# Designing a minibinder against a dodecin domain

The target is a dodecin domain-containing protein, and the sequence shown may be just one domain of it.

Target sequence: MSSVARVTEISAVSEKSFEDAVKVGVERASQTLRGLQSAWIKEQEVKIDDSGAITGYKVHMLVTFVLE

The starting binder, 94 residues long: RSLARRRFVVTARLLGVSDADRGRAALAILRLADAVARAFGARLPTLVFRNDPRLRTRIIGITREGVDRREVERRIKRHVRAYFRRRGFRVRVR

The predicted pose of the binder on its target:
């Protein structure tokens, strides 16, 4: 028996933290796709304005869903 | 003037992480990004973390004009080393 999984790259942004960005991204993905197995956090980027203030936290994730 | 002169890369790799500790390690890497951003972000108009499945993270930064790039890089390495060691991980930082 073989199985197939789909890997989809998504991005999410939070004004609070990288952890919050991950949570929001996973929650949003789970609403649309069934069989969520894992999320690999590929990249994190800090948004910083001219004054040096952090204005955002962006994550890029590879989320894996089982297709059966 | 040149972005190349203000750019640095610091690499941290967690060593000998058991399967049981994989989740804790991944979370520590996620939270490291927040800690580094809060500590150093004012000097770094660009700060990006690229992660590798083998529990390696690359910290890519560009300093503001007039900031001593090598000193910021050294401070980040020290901070990262202490961060992971305090959480019980062996780490190699370059």
């Amino acid at each position: 028996m073989s199985s197939v999984a789909r890997v989809t790259e998504i991005s999410a942004v939070s004004e609070k933290s990288f952890e919050d960005a991950v949570k929001v991204g996973v929650e949003r993905a789970s609403q649309t796709l069934r069989g969520l197995q894992s999320a690999w956090i590929k990249e994190q980027e800090v948004k910083i304005d001219d004054s040096g203030a952090i204005t955002g936290y962006k994550v890029h994730m590879l989320v894996t869903f089982v297709l059966e | 003037r040149s972005l190349a002169r203000r750019r640095f890369v610091v690499t941290a790799r967690l060593l000998g992480v058991s399967d049981a500790d994989r989740g804790r390690a991944a979370l520590a890497i996620l939270r490291l990004a927040d800690a580094v951003a809060r500590a150093f972000g004012a000097r770094l108009p660009t700060l990006v973390f690229r992660n590798d499945p083998r529990l390696r993270t690359r910290i890519i930064g560009i300093t503001r004009e007039g900031v001593d790039r090598r000193e910021v890089e050294r401070r980040i390495k020290r901070h990262v080393r202490a961060y992971f060691r305090r959480r019980g991980f062996r780490v190699r930082v370059r």

The target site combines a helix bearing Phe18, Glu19 and Val22, a strand running from Trp40 to Ile48, and nearby residues including Ile54 and Tyr57. The binder lays its first helix across this surface and pairs its second strand with the target strand.

The structures, and every effect on binding described here, come from computation rather than experiment. Each variant is built from and compared with the parent, the best design up to that point. All mutations are in the binder.

## The binder helix near target Phe18

The first variant, L32M, gives a large predicted gain. Position 32 is in the binder's first helix, and neither leucine nor methionine keeps up a contact with the target. The differences appear nearby: binder Asp34 now rests against target Ser17 and hydrogen-bonds to the Phe18 backbone, while binder Arg31 lies closer along target Glu19. Binder Leu30 loses a backbone hydrogen bond to target Gln44, and binder Ala37 eases off target Val46. The flexible methionine may act indirectly, by changing how the helix settles. This variant becomes the parent.

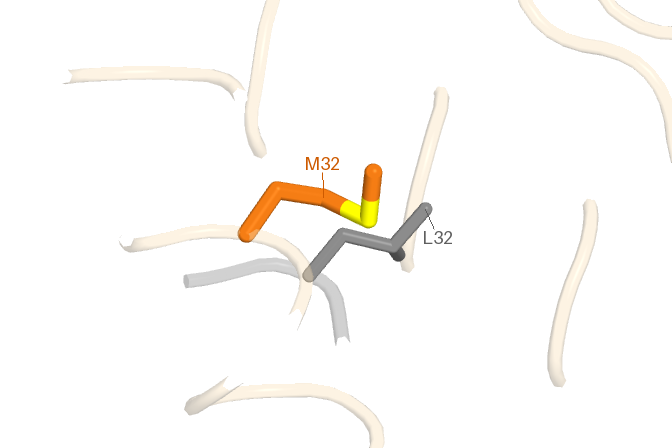
L32M, with the old side chain in gray and the new in orange; target residues, blue in these close-ups, are too distant to appear here. Dashes in these pictures mark polar contacts in a single prediction; the text follows the consensus of the predictions, so the two can differ.

Together, L30N and A33P are computed to be strongly unfavorable. In the parent, Leu30 covers target Phe18, Glu19 and Val22, and Ala33 also meets Phe18. The variant cannot be placed reliably on the target. Asparagine puts a polar group on a largely hydrophobic patch and proline disrupts helical hydrogen bonding, so either could be responsible.

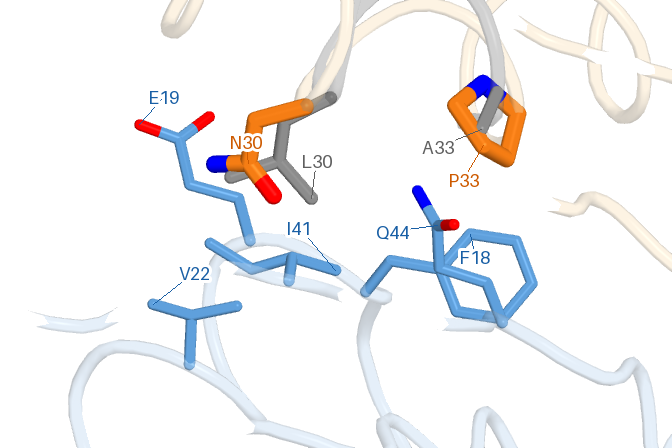
L30N and A33P laid onto the parent's pose, with target Phe18, Glu19, Val22, Ile41 and Gln44.

D34L comes out behind in the prediction. Binder Asp34 hydrogen-bonds to the backbone of target Phe18 and Glu19, at the start of the target helix, where exposed amide groups suit a carboxylate. Leucine touches target Ser17 and Tyr57 but cannot make those bonds. They appear to be worth more than relief from the like charge of Glu19.

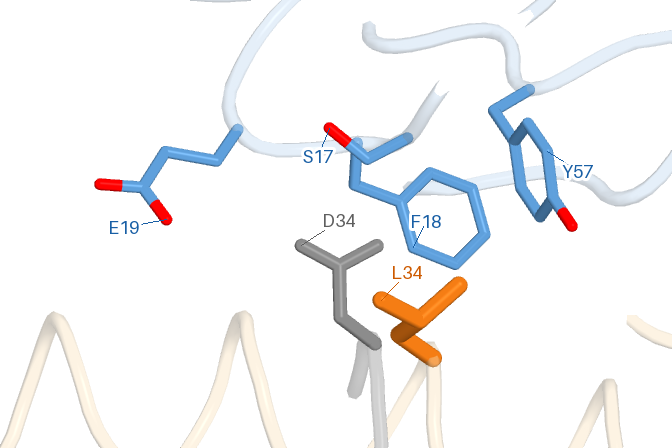
D34L beside target Ser17, Phe18, Glu19 and Tyr57.

A33I is predicted to diminish binding sharply. The alanine's methyl group sits against target Phe18, and with isoleucine there the model finds no dependable binding arrangement. A hydrophobic side chain is apparently not enough; the space probably admits only a small one.

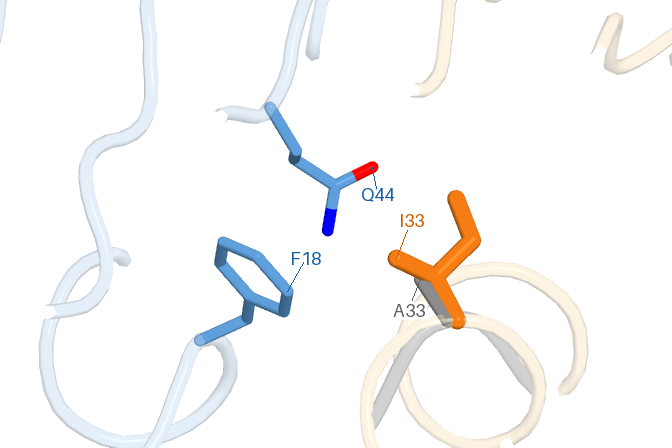
A33I with target Phe18 and Gln44.

## The paired strand and its neighbors

P45V brings a large predicted loss. Pro45, in the binder's second strand, only grazes target Ile48, yet the valine variant has no trustworthy placement. So slight a contact does not explain the result.

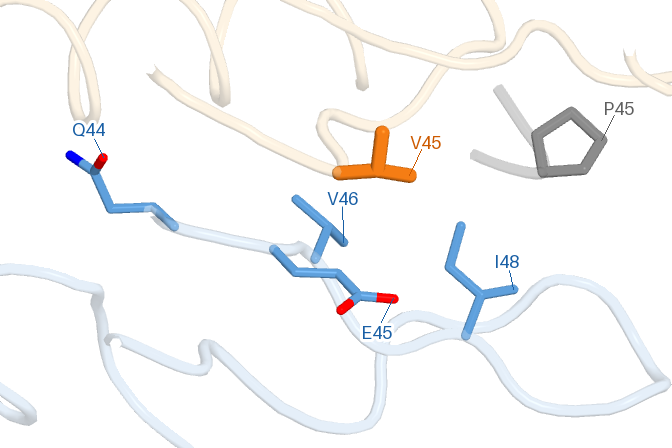
P45V laid onto the parent's pose, near target Gln44, Glu45, Val46 and Ile48.

The variant combining R31G and V48I falls far behind in the prediction. Ile48 on the binder strand lies against target Glu43 and Glu45 just as valine does. Glycine, however, gives up the salt bridge from binder Arg31 to target Glu19 and is a poor helix former. That makes R31G the likelier cause, although the two are not tested separately.

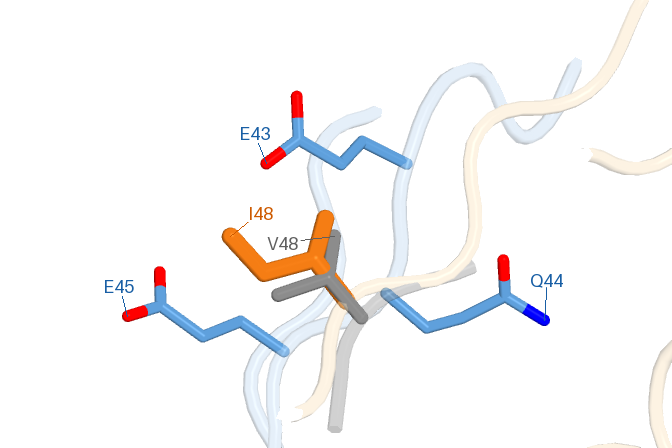
V48I against target Glu43, Gln44 and Glu45.

G41P with F49V is computed to be highly unfavorable. Binder Phe49 reaches from the strand to target Phe18 and Gln44; valine keeps the backbone hydrogen bond to Gln44 but loses the side-chain packing. In the binder helix, Gly41 skims target Ile48 and Ile54, whereas proline skims target Gly52. Binder Asp34 also loses its bond to the target Phe18 backbone. Both the missing aromatic ring and a distorted helix are plausible causes.

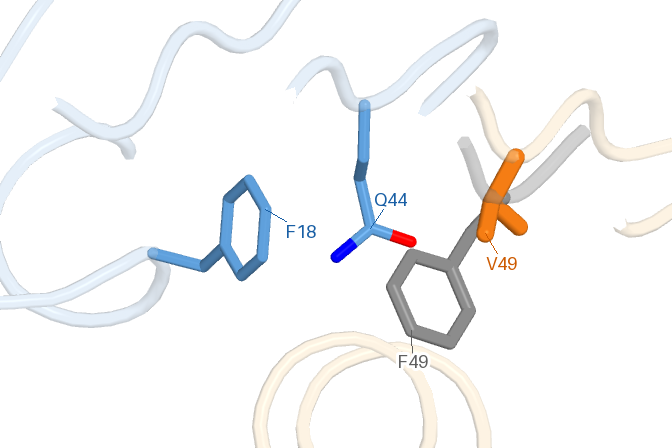
F49V with target Phe18 and Gln44.

For L44I plus D52A, the predicted loss is again large. Binder loop residue 44 only brushes target Ile48 in either form, and alanine drops the faint contact between binder Asp52 and target Trp40. The whole binder shifts, however: Leu30 leaves target Phe18, Glu19 and Val22 for target Ile48, and binder Arg43 forms a salt bridge with target Asp50. The new contacts seem a poor trade, but which mutation drives the shift is unclear.

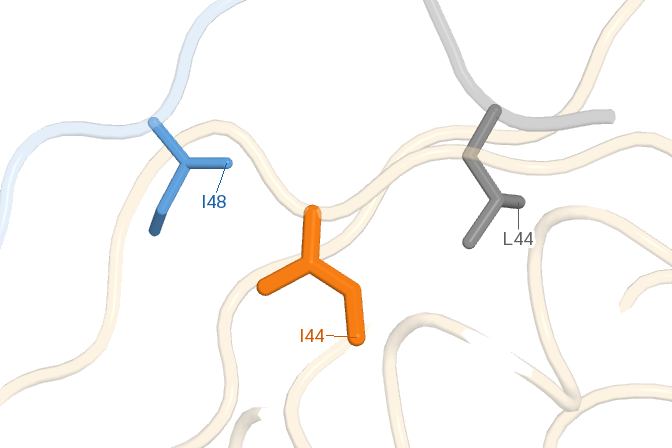
L44I near target Ile48, with the old binder laid onto the new pose.

## Along the binder helix, from target Phe18 to Ile54

L30K is predicted to weaken binding greatly. Leucine's contacts with target Phe18, Glu19 and Val22 give way to an uncertain placement of the binder. Lysine might seem a good partner for Glu19, but this result, like the asparagine variant, suggests that the hydrophobic surface of Phe18 and Val22 sets the preference.

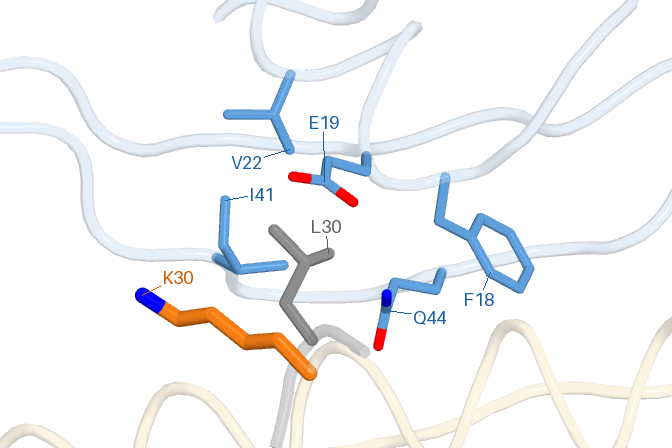
L30K among target Phe18, Glu19, Val22, Ile41 and Gln44.

A37L comes out far behind in the prediction. Binder Ala37 is in light contact with target Phe18, Val46, Ile54 and Tyr57, which can look like a pocket waiting to be filled. With leucine, no convincing complex emerges, so the gap is probably too shallow for it.

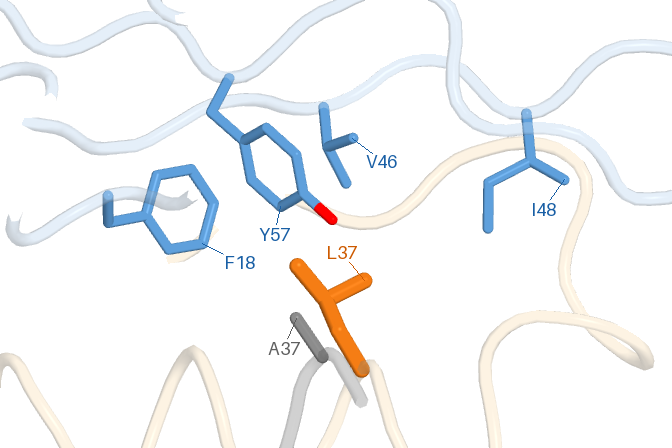
A37L with target Phe18, Val46, Ile48 and Tyr57.

A large predicted loss also follows A33H. Histidine keeps the alanine's contact with target Phe18 and adds packing and a hydrogen bond to target Gln44. These additions do not account for the outcome. As with isoleucine, the cost may lie in fitting a bigger side chain between the helix and the target.

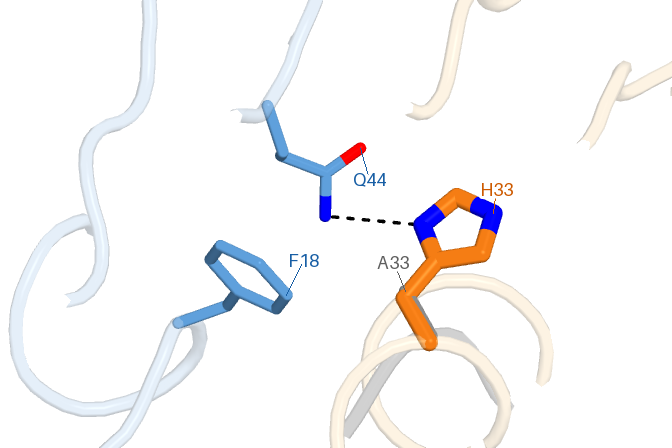
A33H beside target Phe18 and Gln44.

R31Q and L47I, made together, are computed to be very unfavorable. Glutamine stays faintly in touch with target Glu19 but cannot form arginine's salt bridge. On the binder strand, Ile47 still meets target Val46, but the backbone hydrogen bond that Leu47 makes to it is gone. Either loss could matter, though both variants lacking Arg31 fare poorly.

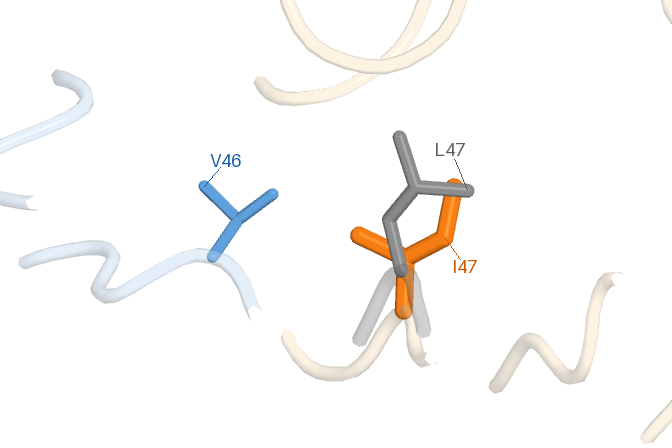
L47I against target Val46.

The pair G41A and R54A is predicted to boost binding. Where binder Gly41 hardly reaches target Ile48 and Ile54, alanine's methyl group nestles against both, and alanine also suits a helix better. Position 54, in a binder loop, has no lasting target contact before or after. Binder Arg64 gains a hydrogen bond to the target Asp49 backbone. The contacts point to G41A, although R54A may contribute, and both are carried into the new parent.

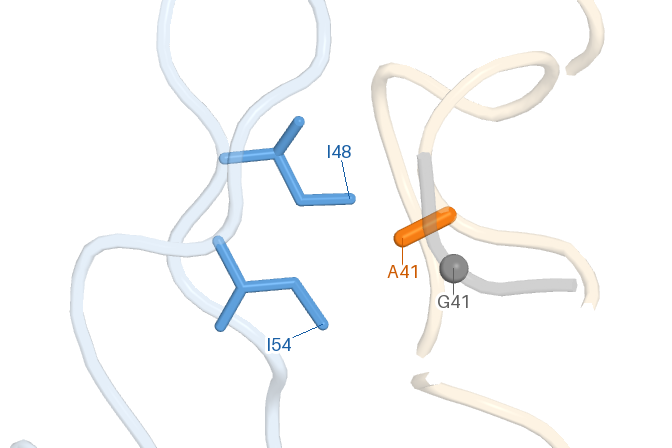
G41A with target Ile48 and Ile54.

## The strand pairing and the rim of the site

F49K with R64Y produces a large predicted loss. In the parent, Phe49 lies against target Phe18 and Gln44, and loop residue Arg64 hydrogen-bonds to the backbone of target Asp49 and Asp50. The variant has no reliable docked position. A charged lysine is a poor substitute for a ring beside Phe18, and tyrosine lacks arginine's several hydrogen-bond donors, so the blame cannot be assigned to just one.

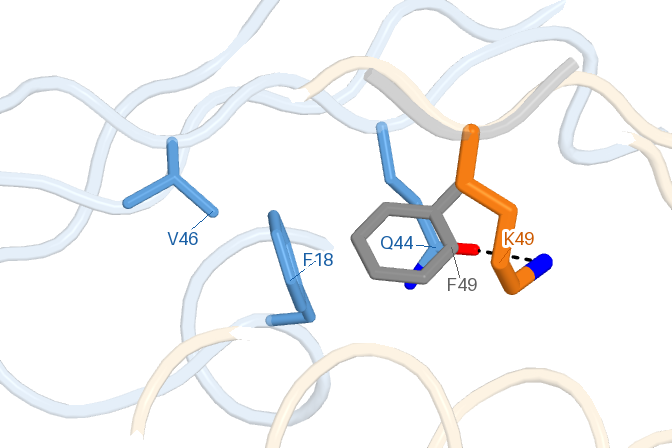
F49K near target Phe18, Gln44 and Val46.

R38K leaves predicted binding about the same. Arg38, in the binder helix, hydrogen-bonds to the backbone of target Lys16, while lysine leans on target Tyr57 instead. One modest contact seems to replace another, and the parent keeps its arginine.

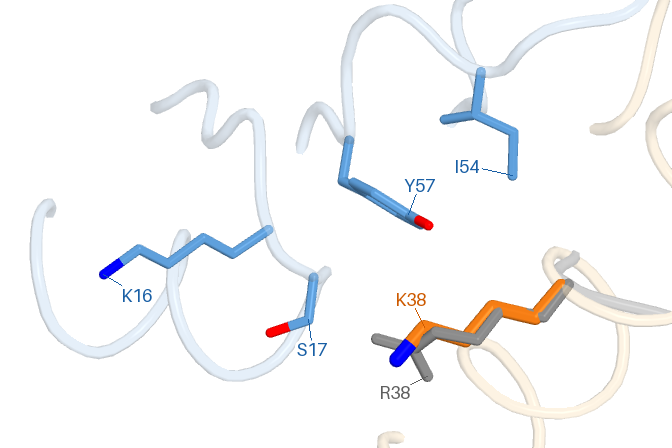
R38K with target Lys16, Ser17, Ile54 and Tyr57.

L44H is computed to be strongly unfavorable. Histidine, like leucine, makes only glancing contact with target Ile48, so the interface offers no explanation. Since the variant with isoleucine here also does poorly, Leu44 may help shape the binder loop between helix and strand.

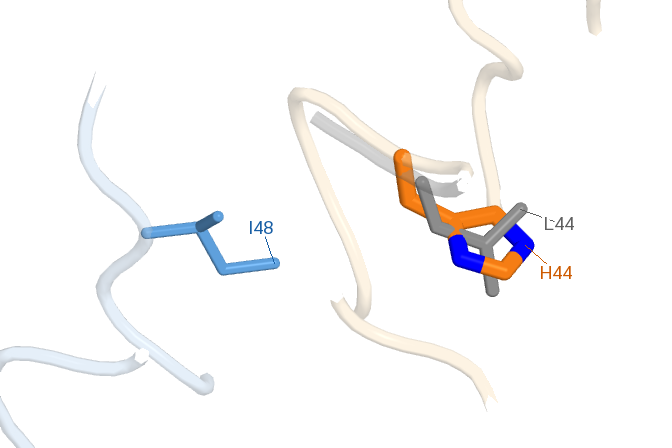
L44H near target Ile48.

A37L, now made in the parent carrying Ala41 and Ala54, is predicted to diminish binding severely. The alanine's light contacts with target Phe18, Val46, Ile54 and Tyr57 are once more replaced by an uncertain complex. Getting the same result in two parents supports the idea that space here is limited.

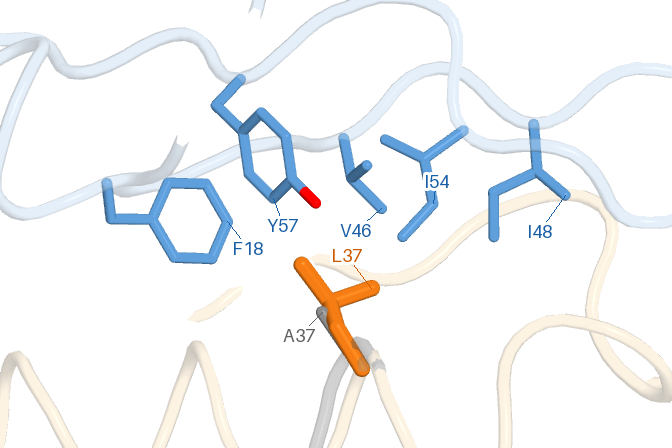
A37L among target Phe18, Val46, Ile48, Ile54 and Tyr57.

P45I comes out ahead in the prediction and is kept. Isoleucine, like proline, only grazes target Ile48, so no new contact explains the gain. Simply removing a proline from the strand is not a sufficient explanation either, because valine gives a large predicted loss here. The extra carbon may matter, or the difference may lie in the parent, which has since acquired G41A and R54A.

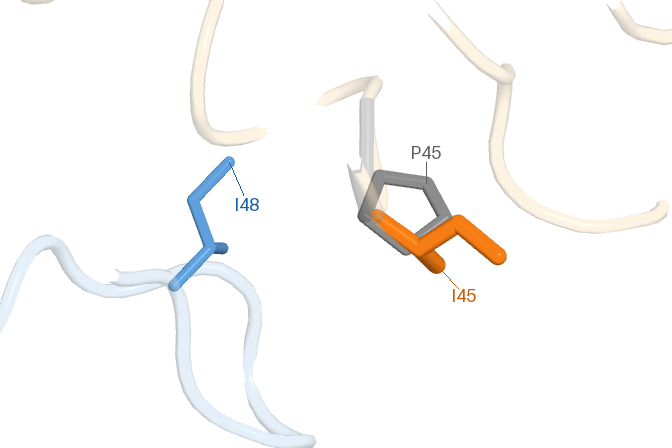
P45I near target Ile48.

## The interface as a whole

The best design carries L32M, G41A, P45I and R54A. It shows a large predicted gain over the starting binder, and its interface is modelled with confidence.

Final sequence: RSLARRRFVVTARLLGVSDADRGRAALAILRMADAVARAFAARLITLVFRNDPALRTRIIGITREGVDRREVERRIKRHVRAYFRRRGFRVRVR

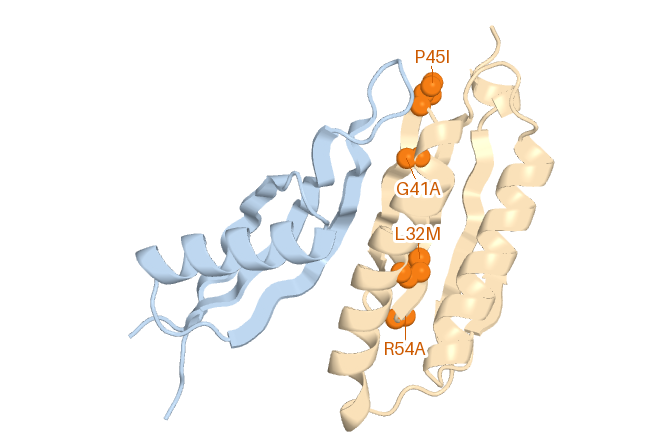
The final complex, with the target in pale blue, the binder in pale orange and the side chains that differ from the start as orange spheres.

The predictions favor a binder that surrounds target Phe18 with well-fitted hydrophobic groups: leucine at 30, alanine at 33 and, judging from combined mutations only, phenylalanine at 49. Small side chains suit the helix further along, with Ala37 against target Val46 and Ala41 against target Ile48 and Ile54. The favored polar partners are Asp34, for the backbone at the start of the target helix, and probably Arg31, for target Glu19. Position 38 accepts arginine or lysine.

The best design also keeps its strand pairing, through backbone hydrogen bonds from binder Leu47, Phe49 and Asn51 to target Val46, Gln44 and Lys42. Binder Arg50 forms a salt bridge with target Glu43 and binder Pro53 rests on target Trp40, though neither is varied here. Met32, Leu44 and Ile45 are favored despite little or no target contact.

The predictions argue against polar or charged residues at binder position 30, added bulk at 33 or 37, and a hydrophobic replacement for Asp34. They also suggest caution with prolines in the binder helix and with changes that disturb the paired strand.